Tuning a nanobody against Pseudomonas aeruginosa holo-ACP synthase

We began with a nanobody of 122 residues that had no reliably predicted position on its target, holo-ACP synthase from Pseudomonas aeruginosa. Every structure and outcome here was computed, and none was measured in an experiment.

The starting nanobody was: QVQLVESGGGSVQPGGSLRLSCVVSGYSVSKLLIGWFRQVPGKGLEWVSGIRQSEGKIYYADSVKGRFTISQDNAKNTVYLQMNSLKPEDTAMYYCAATDSSSRYKMLFQYWGKGTQVTVSS

The target was: MPESIIKGHGLDIVDVDEFATLFSGEKITFLSRYFTEKELSATPNDQRRFSRLAGRFAAKEATLKALMTAWGDGVSFTDVEILNHSTGAPWVRLHRKLDALAKDKGISEFHISISHTEKLAVASSIAISAS

The predicted pose of the binder on its target:
């Protein structure tokens, strides 16, 4: 029988107000340092924008934890891209060194979940080897 | 209140060297996580190197490992990036960035300099 094996798990929590203050005023241009254009254009520019972006950031952190690696080891925040299926469910695309690392570890997919309120964003990421 | 000022950029030939400086004011550099980033016009921001002195850890991107050295001088409140064996592909605007080393959002940098241009051409 084919086996799915959990290769790692990560969880992260982000305070939405603290996250939003990092991009206040002219610092709004800093978002492109952490999110791809695709991620930014897919996030509606409404009153919940920063809770949604905080959720994506939490998902990036959770995915790195599931890979048991760190941002300062030759990876960029845009190397973990959090996208949505047409159903709205989030999924992860890895790029460059991080994609190669996941393949070397035998990871075929990530199952991610994101939840947020006005004040907190939470994400989990489970790294899975597929059969 | 925390301010970062980069200097030391310029034009050099391939194989040359430059030393970038990031002078920090308004906070002790010893309490910061500091990184260098670079950006080529029309391309995304690329992480280059980082120093987390509180944990005694130094990091480099694979593309610069062995050629670049990051260091920190607490007395001058300054971080340096020594860049040796420069290549044309190292041409970019270089930014230093910092966040409090106790921040739960490690690598989400709160403070950025305005950048210093490095150009490597024959």
């Amino acid at each position: 029988m084919p086996e799915s094996i959990i290769k790692g798990h990560g969880l992260d929590i982000v305070d939405v107000d603290e996250f939003a203050t990092l991009f206040s005023g002219e610092k709004i241009t800093f978002l492109s340092r952490y999110f791809t254009e695709k991620e930014l254009s897919a996030t509606p520019n409404d009153q919940r924008r920063f809770s949604r972006l905080a959720g994506r950031f939490a998902a990036k952190e959770a995915t790195l934890k599931a890979l048991m690696t760190a941002w300062g080891d030759g990876v960029s925040f845009t190397d973990v891209e959090i996208l949505n299926h047409s159903t709205g469910a989030p999924w992860v695309r890895l790029h460059r060194k991080l994609d190669a690392l996941a393949k070397d570890k035998g990871i075929s997919e990530f199952h991610i979940s994101i939840s947020h309120t006005e004040k907190l964003a939470v994400a989990s990421s489970i790294a899975i080897s597929a059969s | 209140q925390v301010q970062l000022v980069e200097s030391g950029g310029g034009s050099v030939q391939p194989g040359g060297s430059l030393r970038l400086s990031c002078v920090v004011s308004g906070y002790s550099v010893s309490k910061l996580l500091i990184g260098w980033f670079r950006q080529v016009p029309g391309k995304g921001l690329e992480w280059v190197s980082g120093i987390r002195q509180s944990e005694g850890k130094i990091y480099y991107a694979d593309s610069v490992k062995g050629r670049f050295t990051i260091s920190q001088d607490n007395a001058k409140n300054t971080v340096y990036l020594q860049m040796n064996s420069l290549k044309p592909e190292d041409t970019a605007m270089y930014y230093c960035a910092a966040t409090d080393s106790s921040s739960r959002y490690k690598m989400l940098f709160q403070y950025w300099g305005k950048g210093t241009q490095v150009t490597v051409s024959s």

Residues are numbered sequentially along each chain, not by an antibody scheme. Each trial was built on, and compared with, the best design up to that point, which we will call the parent sequence.

1. The first trial changed L to F at position 32 in CDR1, along with Y to V at position 105 and L to V at position 108 in CDR3. The combination was predicted to be damaging. Neither the starting design nor the variant could be placed on the target with confidence, so no contacts explained the result, and no single substitution could be blamed. The starting design remained the parent sequence.

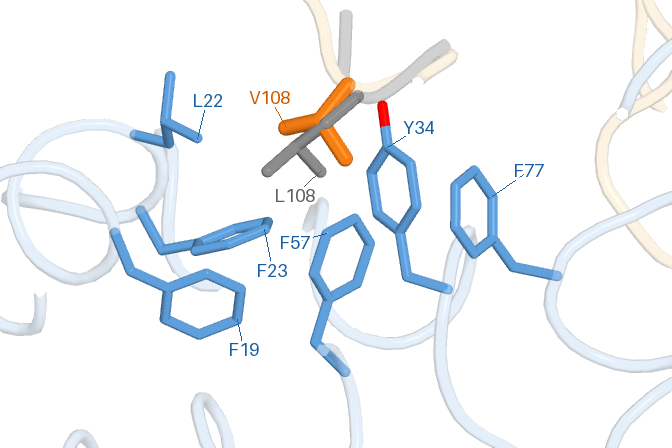
L to V at position 108 is shown with the old side chain in gray, the new one in orange, and target residues F19, L22, F23, Y34, F57 and F77 in blue. These views use one predicted model apiece and draw its polar contacts as dashes; only those that persist from model to model count as bonds in the text.

2. Next came Y to V at position 105, M to H at position 107 and L to V at position 108, all in CDR3. Predicted affinity increased, and the nanobody now took up a defined position. Its V105 lay against target V14, E18, F19 and L22, while its V108 nestled among target L22, F23, Y34 and F57, a largely hydrophobic surface suited to compact nonpolar side chains. Binder H107 rested against target W71 and F77, hydrogen-bonded to target E61, and used its backbone to bond to target Y34. Both valines had also appeared in the first trial, so the difference lay in adding H107, keeping L32, or both. All three substitutions were carried forward.

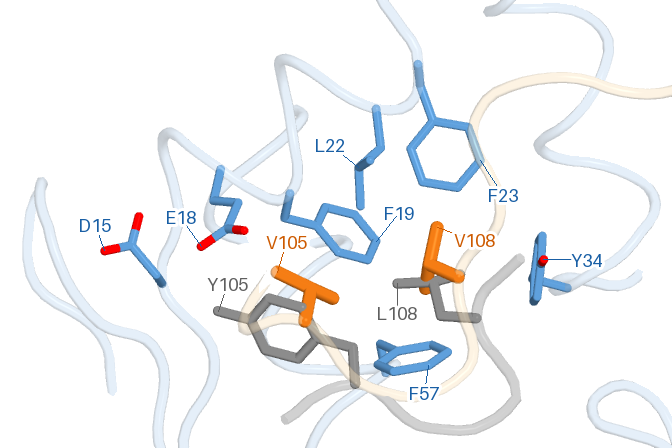
L to V at position 108 and Y to V at position 105 appear with target D15, E18, F19, L22, F23, Y34 and F57.

3. In the same loop, H to G at position 107 was paired with V to L at position 108. This variant was predicted to bind much more weakly, and its placement became uncertain. Glycine removed the ring that had met target E61, W71 and F77, while leucine added bulk where valine had fitted beside target F23 and F57. Either could have unsettled the loop, and neither was kept.

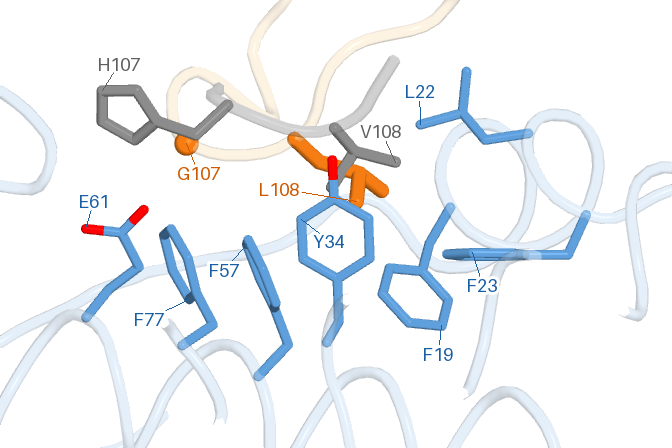
V to L at position 108 and H to G at position 107 are drawn with target F19, L22, F23, Y34, F57, E61 and F77.

4. A single CDR3 substitution, R to D at position 104, was computed to be strongly unfavorable. The arginine had hydrogen-bonded through its backbone to target E18, whereas the variant had no dependable binding geometry. Aspartate can offer the same backbone bond, so charge was the likelier explanation: an acidic side chain would face the target's acidic D15 and E18. The parent sequence kept R104.

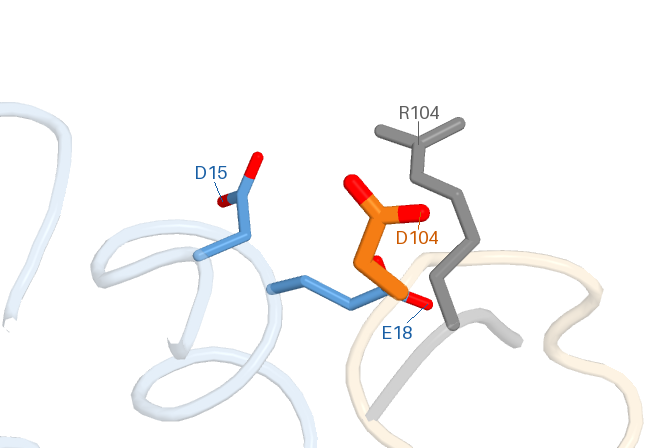
R to D at position 104 is shown beside target D15 and E18, with the variant laid onto the earlier design's pose.

5. This trial combined S to G at position 103, K to V at position 106 and F to I at position 109, again in CDR3. Predicted affinity decreased sharply. In the parent sequence, S103 had hydrogen-bonded to target E18, K106 had grazed target F57 and E61, and the backbone of F109 had bonded to target Y34. The variant could not be positioned reliably. Losing a hydroxyl and a positive charge near acidic residues may have mattered, as may a change in loop shape, but these effects could not be separated. All three were dropped.

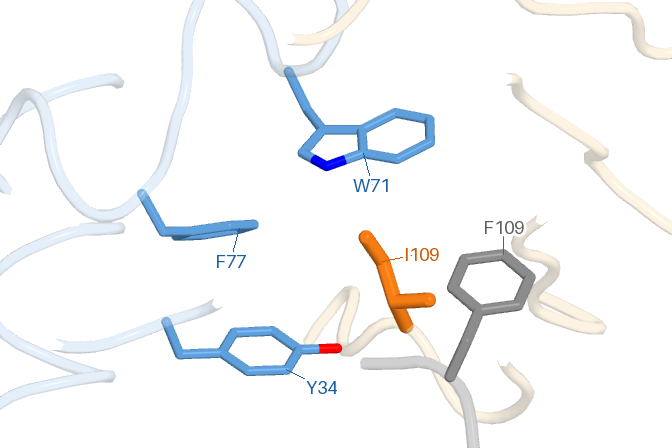
F to I at position 109 is shown with target Y34, W71 and F77.

6. At the end of CDR3, Y to A at position 111 was expected to reduce affinity. The tyrosine had leaned against target K27, and with alanine no clear arrangement of the complex emerged. An aromatic ring can cover the hydrocarbon stretch of a lysine, and a methyl group was probably too short to do so. Y111 stayed.

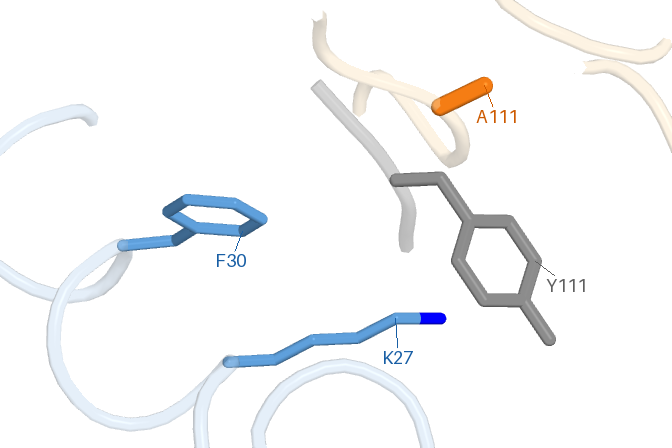
Y to A at position 111 appears alongside target K27 and F30.

7. Then Q to R at position 110 was tried with Y to R at position 111. The pair was predicted to be damaging. Binder Q110 had lain against target L22 and K27, and binder Y111 against that same lysine, but the variant found no convincing position. Placing arginines beside a lysine plausibly brought repulsion as well as the loss of the aromatic ring. The parent sequence was unchanged.

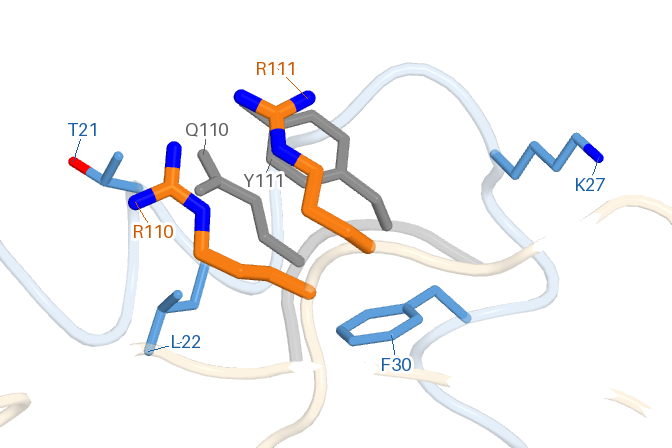
Q to R at position 110 and Y to R at position 111 are drawn with target T21, L22, K27 and F30.

8. V to Y at position 105 restored the starting residue there, and the resulting nanobody was predicted to bind more weakly. Valine had fitted against target V14, E18, F19 and L22, while tyrosine left the placement unresolved. This isolated one substitution from the second trial and showed that V105 contributed in this background, presumably because the site had little room for a large ring. Valine was retained.

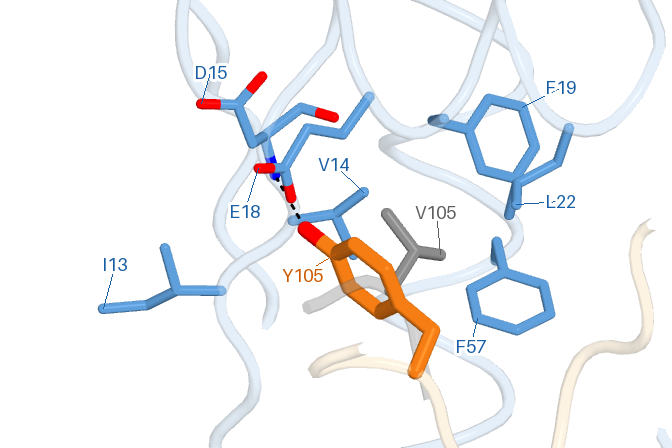
V to Y at position 105 is shown among target I13, V14, D15, E18, F19, L22 and F57.

9. The next trial made S to T at position 28 in CDR1 and K to T at position 57 in CDR2. Together they were predicted to be advantageous. Neither position made a consistent contact with the target before or after, so the contacts did not explain the gain. An indirect effect on loop shape or overall charge was possible, but neither substitution could be credited alone. Both entered the parent sequence.

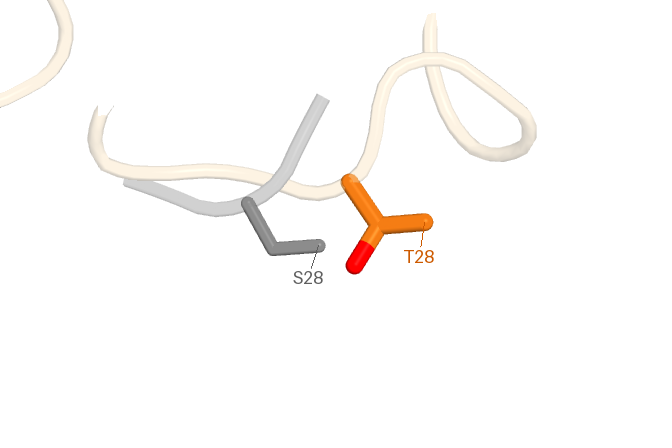
S to T at position 28 is shown, with no target residue near enough to be drawn.

10. Back in CDR3, F to Y at position 109 was computed to be unfavorable. Both residues made the same backbone hydrogen bond to target Y34, and the added hydroxyl gained no partner on the target. The contacts thus gave no clear reason for the decline. F109 remained.

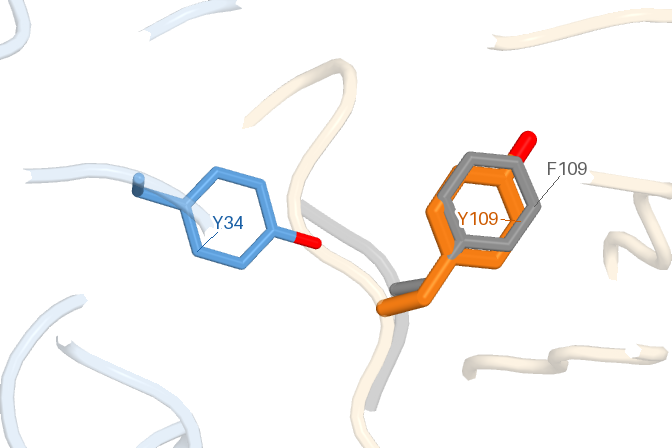
F to Y at position 109 is drawn next to target Y34.

11. Y to V at position 59 in CDR2 came with S to E at position 103 in CDR3. These were expected to reduce affinity greatly. Binder Y59 had only brushed target W71 and G72, and binder S103 had hydrogen-bonded to target E18; afterward, the complex had no trustworthy geometry. A glutamate facing target E18 suggested repulsion, although losing the tyrosine could also have contributed. Neither was adopted.

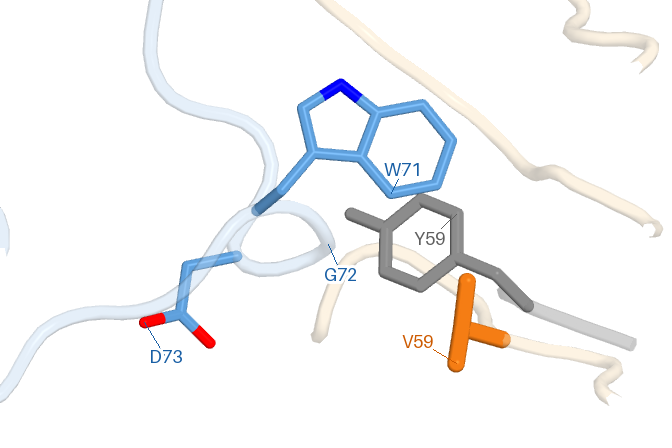
Y to V at position 59 appears with target W71, G72 and D73.

12. In CDR2, I to T at position 58 was predicted to be tolerated, with essentially no change. Neither side chain engaged the target in any sustained way, which fitted the indifference to a smaller, more polar residue. The parent sequence kept I58.

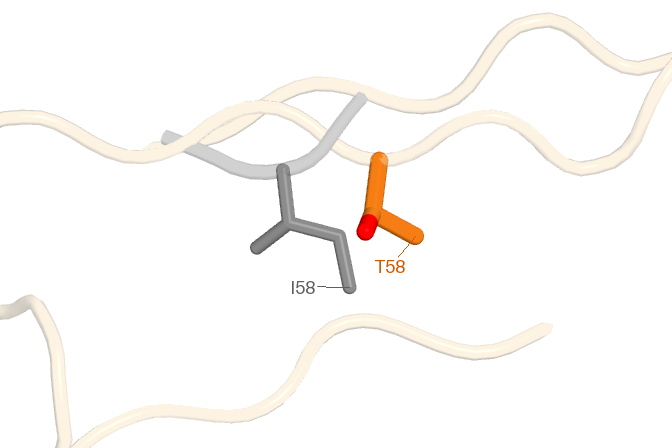
I to T at position 58 is shown without target residues, as none lay close enough to draw.

13. Near the start of CDR3, T to V at position 99 was expected to enhance affinity greatly. Threonine had made no lasting target contact, while valine, similar in shape but with a methyl in place of the hydroxyl, lightly touched target L22. Elsewhere, binder Q110 gained a hydrogen bond to the backbone of target T21. So light a touch seemed too little to explain the gain, and valine may instead have helped seat the loop as a whole. V99 was carried forward.

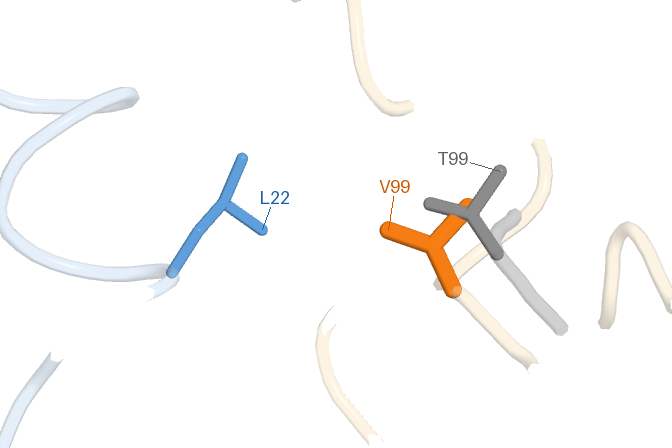
T to V at position 99 is drawn beside target L22.

14. On this new parent sequence, F to Y at position 109 was tried again. Predicted affinity stayed about the same. The backbone bond to target Y34 persisted, the backbone of binder framework residue G42 gained a hydrogen bond to target R96, and binder H107 lost one that it had been making to target W71. Those changes may have offset each other. The same substitution had been unfavorable earlier, so its effect appeared to depend on the surrounding sequence. F109 was again retained.

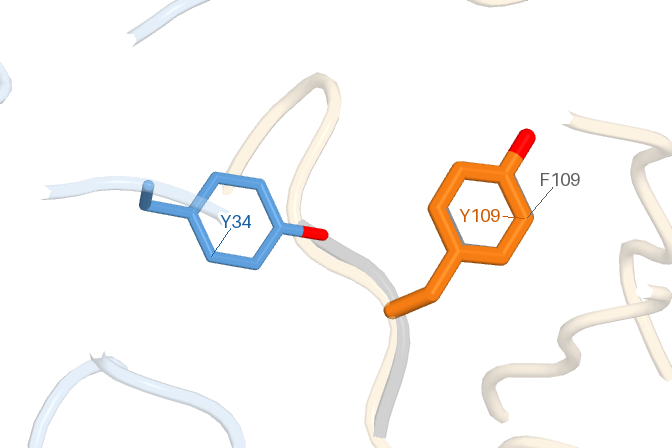
F to Y at position 109 is shown with target Y34.

15. Y to F at position 59 in CDR2 was combined with V to I at position 99 in CDR3. The pair was predicted to be severely damaging. Binder F59 still skimmed target W71 but no longer reached target G72, and binder I99 lacked valine's light contact with target L22. Binder Q110 lost its bond to the backbone of target T21, while its own backbone gained one to target K27. Since the T21 bond had arrived with V99, the larger isoleucine may have shifted the loop, but the missing hydroxyl at position 59 could not be ruled out. Both were discarded.

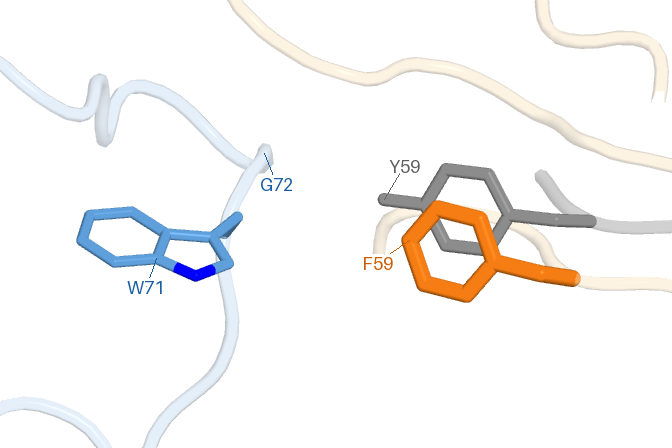
Y to F at position 59 appears beside target W71 and G72.

The best design overall was the one from trial 13. It differed from the start by carrying T28, T57, V99, V105, H107 and V108, and it was predicted to bind much more tightly, although its interface was modelled with only moderate confidence.

Its sequence was: QVQLVESGGGSVQPGGSLRLSCVVSGYTVSKLLIGWFRQVPGKGLEWVSGIRQSEGTIYYADSVKGRFTISQDNAKNTVYLQMNSLKPEDTAMYYCAAVDSSSRVKHVFQYWGKGTQVTVSS

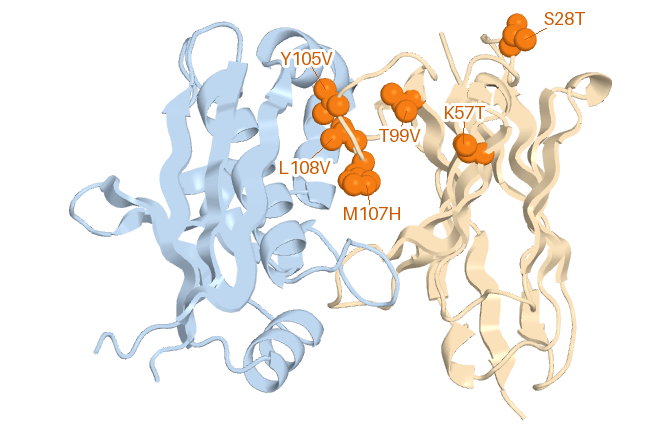
The whole final complex is shown with the target in pale blue, the binder in pale orange, and the side chains that differ from the start as orange spheres.

In that model, the framework supported CDR3. Binder L45 lay against target R33, and binder W112 against target F30 and R33. Binder E46, D62 and S63 hydrogen-bonded to the target loop around D73, although E46 and D62 also brought negative charge close to that aspartate. None of these framework positions was varied.

So what did this target want from a binder? The predictions favored an interface carried mainly by CDR3. At its center were compact hydrophobic side chains at binder positions 105 and 108, against the target surface around F19, L22, F23 and F57, and a histidine at 107 that could both meet target W71 and F77 and bond to target E61. Toward the target's acidic patch, they favored binder S103, which hydrogen-bonded to target E18, and binder R104, which formed salt bridges with target D15 and E18 in the final model. Further along the loop, they favored F109 with its backbone bonded to target Y34, a neutral polar Q110 reaching target T21, and an aromatic Y111 against target K27, with V99 at the loop's base. Threonines at binder positions 28 and 57 helped as a pair, for reasons the contacts left open.

Single substitutions argued against an acid at binder position 104, a bulky ring at 105 and a very short side chain at 111, and tyrosine at 109 brought no benefit. With less certainty, because the substitutions came in groups, the predictions also disfavored glycine or glutamate at 103, glycine at 107, larger side chains at 99 and 108, and arginines facing target K27.